Side-chain replacements in a minibinder against a COQ10 START domain protein

The target is a START domain-containing protein of the coenzyme Q-binding COQ10 family. The binding site combines exposed beta strands with a neighboring helical patch, and the binder is a 69-residue miniprotein.

Target sequence: MPTLTSGLRNLLRLTVDTDPFLIGLTFMLHQYREQGTFLCSPNEVFQIVIDVERYPDFVPWCKAVYIKEKINNQMVVDLLAAFHGIKGKYTSEVTFLSPSGTNEGWIKAVSSNGIFKHLYNEWQFIPIDENKTMVKFYIEFKFKSNSFSTLLNSVYKYTQSKIIAAFKDRAESLAKQKLS

Starting binder: MKTAEEIFEEFREQGYKVIFTKRPDGRVSARLVRDDGTAFAFSNRDMPKAATKAKTPEELFDLLYEIMR

The two are predicted to dock like this:
């Protein structure tokens, strides 16, 4: 016969396995999408996004970037993020394809280390014409700990909601530098 | 104690190209780059303190993480 402790453990396991709230906490997947039109050629926008060593210049939460390896269409990048007293570091494996003619470009990043149990990030660069590009951003991730507070989640969502704006501002800044 | 310029010169002697960029907010960011495509970039807010102890980009990255809030 199972002991009271063994029976309680089995009951708690059944409750966790079937409780939608507890299942949600165990498999909390954060997702975010944003898109926007850039008044830049597809290659120009692609270069702004792939040039990760410039992120500390204009991405508010990106404090340091270390490109450890860059071979062909792949690179390994360490990132240090810090925002309002919250900090983290992680390593991403990045692959990419430059846009060409009417063919879209893309950048994909994956990580399963640092603060992330899982991270997948994708950029798409869709030519509209020679000087106009539709850019689509997607990110999904799971933190390693389910003890993250609602505040930490809200701060992270806020920083993500500013991603396209930061890159648009960068594109405008670079365009002004060319004219001066 | 070494100055930031002395530390960056030591990185140059190790084969890094050291590049500074003035940001719109008045800060100066730094990049350490090599011909093989490896690169390290960071904001200048913590640069002098971190640079005085670092001998490699890996050490600089870890020091920046330790001192950031």

At the outset, the binder's third strand pairs with the backbone of target Lys63, Val65 and Ile67. Its third helix lies across target Tyr66, Leu80 and Lys87 to Lys89, while its first two strands reach the helical patch from target Glu53 to Asp57. All structures and binding outcomes here are predictions, with no measurements behind them. Each round modifies the parent sequence, meaning the best design so far, and is judged against it.

Round 1 tries P57Y in the third helix, where binder Pro57 rests against target Tyr66. The takeaway is that predicted binding deteriorates sharply. The variant has no reliable placement on the target, perhaps because a second large aromatic ring cannot fit beside Tyr66.

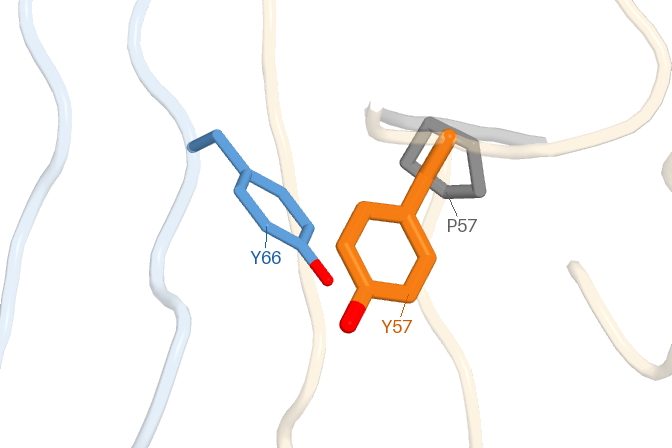
P57Y beside target Tyr66, with the old side chain in gray, the new one in orange and the target in blue. Dashes in these pictures mark polar contacts in a single prediction; a bond that most other predictions lack is treated as absent in the text.

Round 2 makes T38E+E66D. Binder Thr38 contacts target Lys68, and binder Glu66 only grazes target Lys87. Binding after these replacements is computed to be greatly reduced, and no convincing complex forms. A glutamate near a lysine looks attractive, but target Glu69 is also close and might repel it. Either replacement could be responsible.

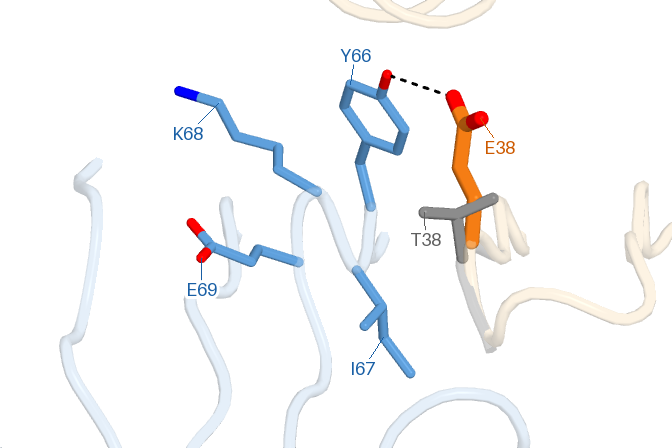
T38E with target Tyr66, Ile67, Lys68 and Glu69.

Round 3 tests F42K on the pairing strand, where binder Phe42 covers target Ala64. On this prediction, the replacement would make binding much weaker. The binder's position becomes uncertain, plausibly because a flexible, charged lysine is a poor substitute for a flat ring over a nonpolar spot, especially near target Lys63.

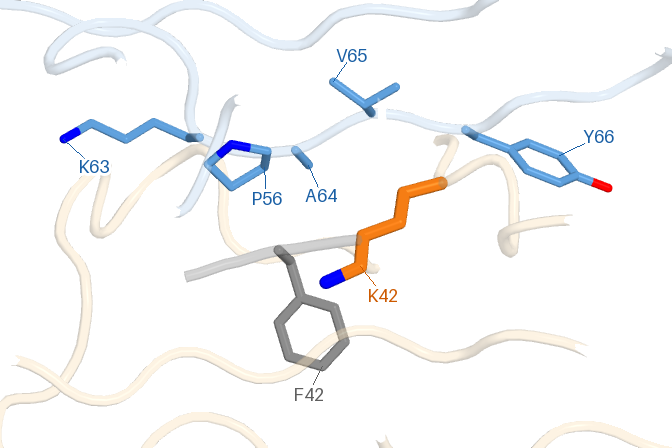
F42K laid onto the parent's pose, with target Pro56 and Lys63 to Tyr66.

Round 4 introduces A39Q. Binder Ala39 sits against target Glu53 and Ile67 and shares a backbone hydrogen bond with the latter. Following this replacement, modelled binding is severely reduced. No dependable arrangement emerges, which suggests that glutamine is too long for the space where the strands meet.

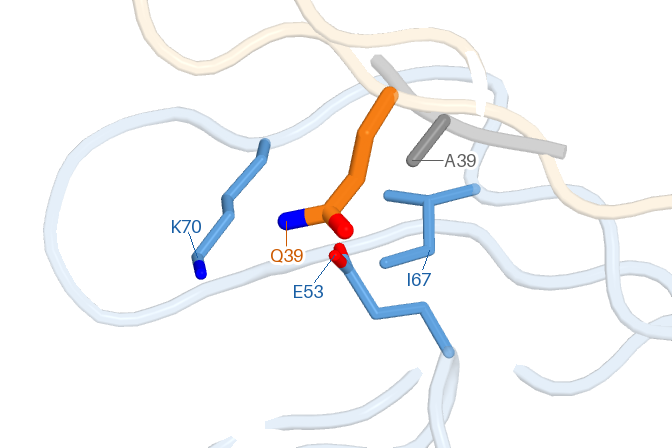
A39Q laid onto the parent's pose, with target Glu53, Ile67 and Lys70.

Round 5, A39T+R69H, changes that same alanine along with the binder's terminal Arg69, which brushes target Gly85. Here predicted binding deteriorates. Thr39 keeps the alanine's contacts, and His69 only skims target Ala82 and Gly85. Crowding at position 39 would fit both threonine and glutamine, although the histidine's share cannot be separated out.

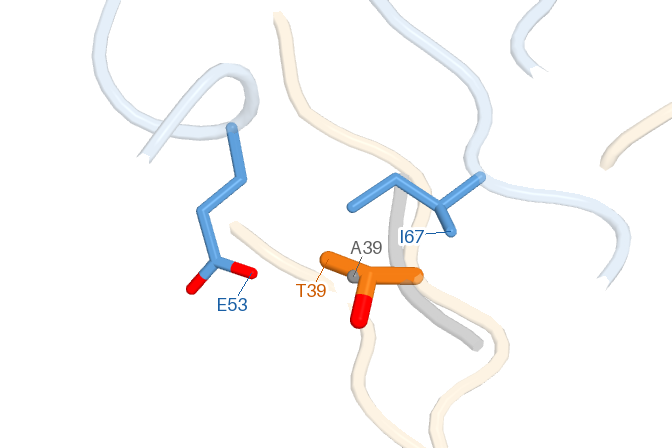
A39T with target Glu53 and Ile67.

Round 6 makes D36S in a binder loop, where Asp36 has only marginal contact with target Lys70. Expected binding afterward is much reduced, with no well-defined complex. So slight a contact does not explain the loss, though aspartate might shape the loop or attract the lysine from a distance.

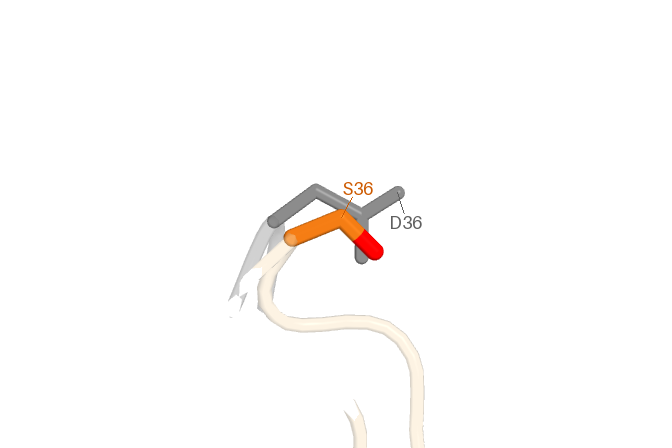
D36S, with no target residue near enough to be drawn.

Round 7 tries P57I, again replacing the binder proline that rests on target Tyr66. On this prediction, the replacement would make binding stronger. Ile57 still meets Tyr66, while binder Phe61 gives up its contact with target Ala64. Isoleucine may offer the ring a better nonpolar surface than proline does, without the bulk of tyrosine. P57I is carried forward in the parent sequence.

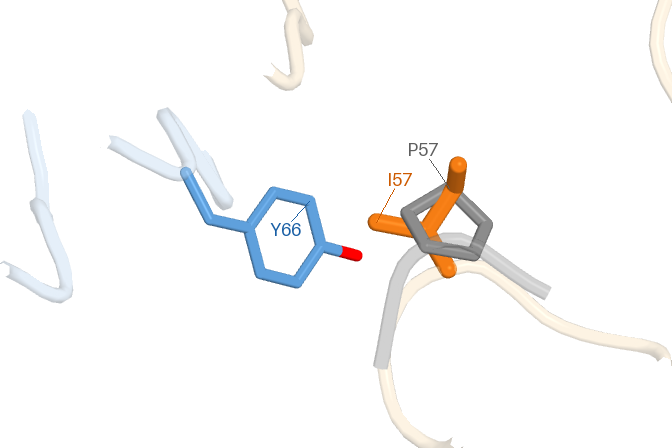
P57I beside target Tyr66.

Round 8 tests A41S. Binder Ala41, in the middle of the pairing strand, touches target Glu53 and makes a backbone hydrogen bond with target Val65. Following the replacement, computed binding is greatly reduced. The binder shifts, and the backbone of Ser41 bonds to target Lys87 instead. Binder Arg31 loses its packing and salt bridge with Glu53, and binder Met68 leaves target Leu80. A hydroxyl is costly to bury without a partner, which may be what upsets the original pairing.

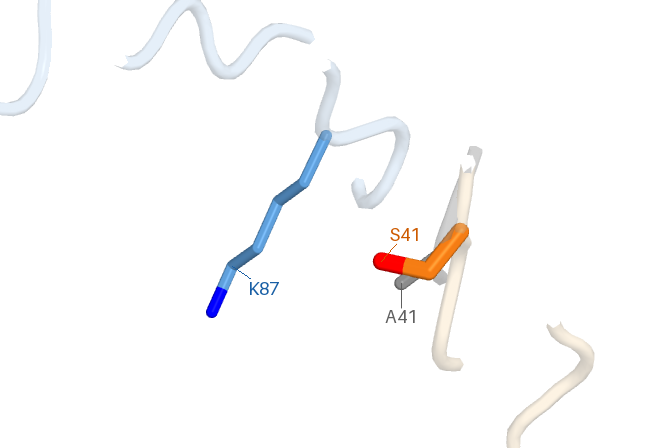
A41S with target Lys87, the parent binder laid onto the new pose.

Round 9 combines L32F+Y65A. Binder Leu32 has no consistent target contact, whereas binder Tyr65 lies across target Leu80, Lys87, Gly88 and Lys89, its backbone hydrogen-bonding to Lys87. The takeaway is a steep fall in predicted binding, with no trustworthy placement. Removing the ring probably uncovers a broad patch, but phenylalanine at position 32 could also disturb the binder's fold.

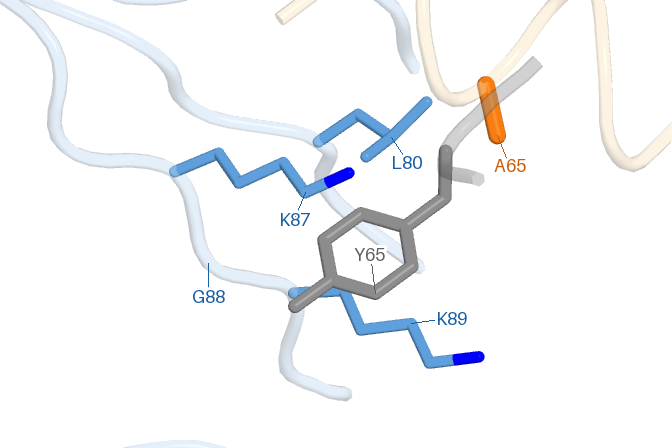
Y65A laid onto the parent's pose, with target Leu80, Lys87, Gly88 and Lys89.

Round 10 makes S43I. Binder Ser43 touches target Pro56 and pairs with target Lys63, backbone to backbone. Binding after this replacement is modelled as far weaker. Ile43 retains both interactions, so the contacts leave the result unexplained; a branched side chain may strain a tight corner.

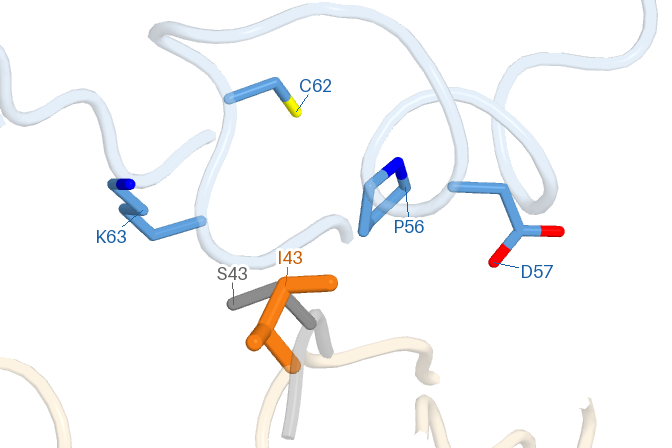
S43I with target Pro56, Asp57, Cys62 and Lys63.

Round 11 tries R23M+F40N. Binder Arg23 leans on target Asp57 and hydrogen-bonds to its backbone, while binder Phe40 spans target Ala64, Val65 and Tyr66. On this prediction, the pair would make binding much weaker. The complex is no longer well defined. Small, polar asparagine seems unlikely to cover the strand as phenylalanine does, though neither replacement is tested alone.

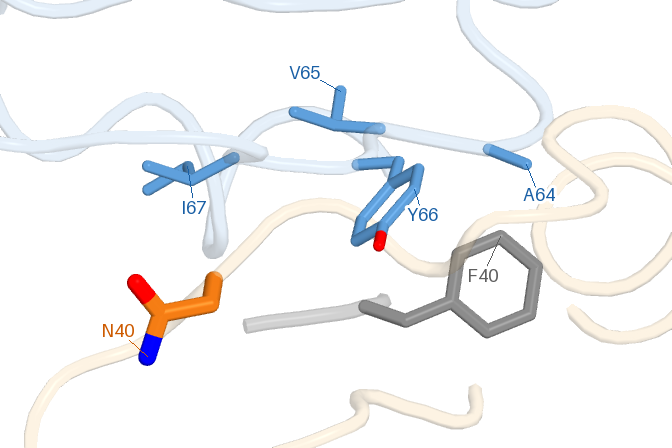
F40N laid onto the parent's pose, with target Ala64 to Ile67.

Round 12 introduces M47Q at binder Met47, a loop residue with no lasting hold on the target. Following the replacement, expected binding is sharply reduced, and the binder finds no clear position. Interface contacts offer no explanation, but methionine may support the binder's own packing.

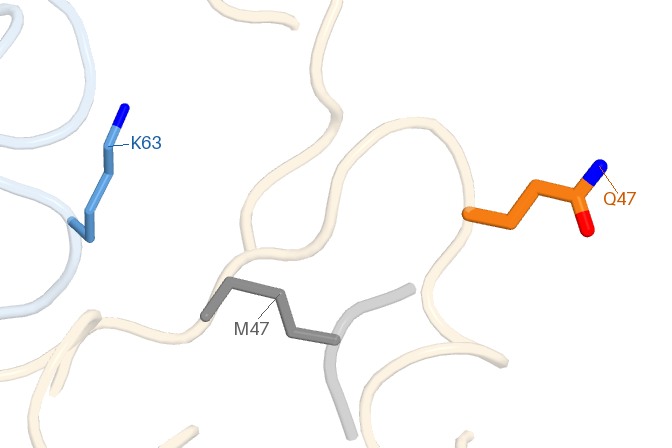
M47Q laid onto the parent's pose, with target Lys63.

Round 13 tests S43D, at the binder serine beside target Pro56 and Lys63. The upshot is that predicted binding deteriorates badly. Asp43 scarcely reaches Lys63, the strand pairing there is gone, and binder Glu66 loses its backbone hydrogen bond to target Lys87. Despite the nearby lysine, a carboxylate probably fits poorly here and is costly to strip of water.

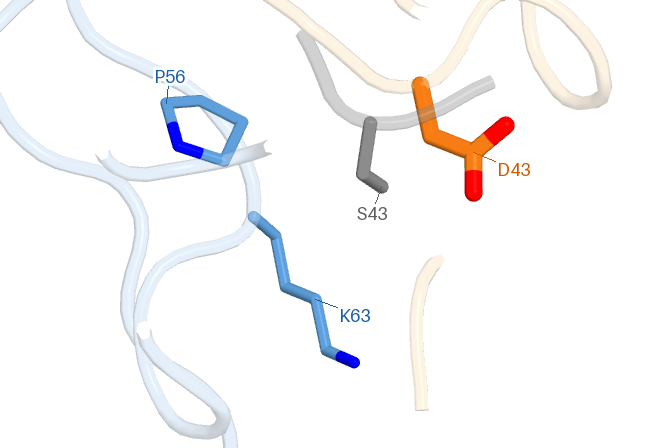
S43D with target Pro56 and Lys63.

Round 14 makes R23N+M68V. Binder Arg23 touches target Asp57 and bonds to its backbone. Binder Met68 contacts target Lys63, Leu80 and Ala82, with a backbone hydrogen bond to target Lys87. Binding after these replacements is computed to improve. Asn23 and Val68 keep the packing but not those hydrogen bonds, and binder Arg27 now bonds to the backbone of target Pro56 and Asp57. The shorter asparagine may make room for Arg27, and valine may cover its patch with less flexibility to lose, but the credit cannot be divided. Both join P57I in the parent sequence.

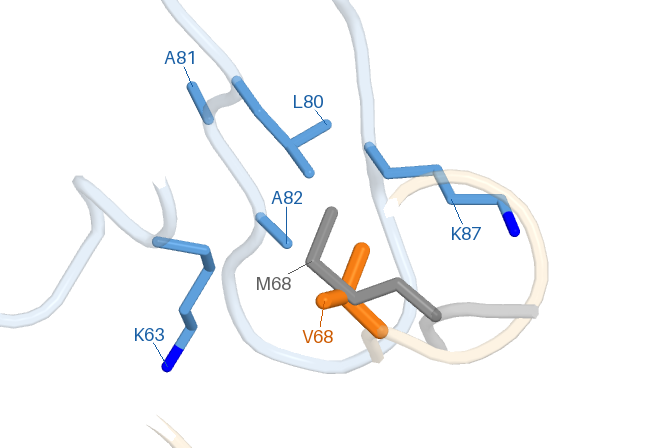
M68V with target Lys63, Leu80, Ala81, Ala82 and Lys87.

Round 15 tries T38E+S43V. Binder Thr38 now only brushes target Ile67 and Lys68. Binder Ser43 pairs with target Lys63, touches target Pro56 and hydrogen-bonds to that proline's backbone. On this prediction, the pair would make binding far weaker, and no reliable complex appears. Valine lacks serine's hydroxyl, and T38E also featured in the loss in round 2, so either or both may contribute.

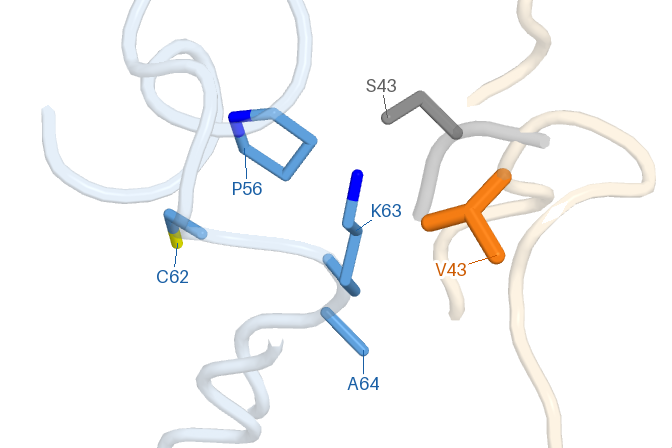
S43V laid onto the parent's pose, with target Pro56, Cys62, Lys63 and Ala64.

The best design overall carries R23N+P57I+M68V. It is predicted to bind far better than the starting binder, and its interface is modelled with confidence.

Final binder: MKTAEEIFEEFREQGYKVIFTKNPDGRVSARLVRDDGTAFAFSNRDMPKAATKAKTIEELFDLLYEIVR

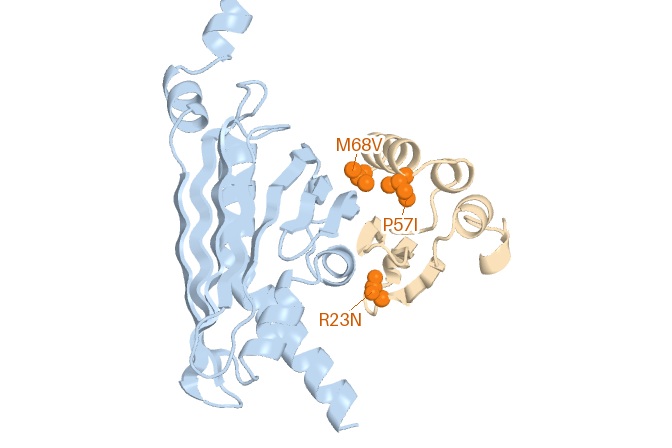
The final complex, with the target in pale blue, the binder in pale orange and the side chains that differ from the start as orange spheres.

The predictions favor a binder strand that pairs closely with target Lys63, Val65 and Ile67 and alternates small and aromatic side chains. Binder Ala39, Ala41 and Ser43 line one face, while Phe40 and Phe42 on the other cover the surface around target Ala64. On the binder's helix, they favor a medium-sized nonpolar residue such as Ile57 against target Tyr66. The best design also keeps the rings of Phe61 and Tyr65 over target Leu80 and Lys89, with nonpolar Val68 alongside.

Polar contacts complete the modelled interface: binder Arg27 and Ser29 with target Asp57, binder Arg31 with target Glu53, binder Glu58 with target Tyr66, and binder Asp62 with target Lys89, although no round tests these directly. A shorter residue at binder position 23 is favored as asparagine together with Val68.

The predictions argue against enlarging the binder's small strand residues, trading its interface rings for small or polar side chains, placing tyrosine at position 57, or adding an acid merely because a target lysine is near. They also favor keeping binder Asp36 and Met47, which appear to matter despite having little contact with the target.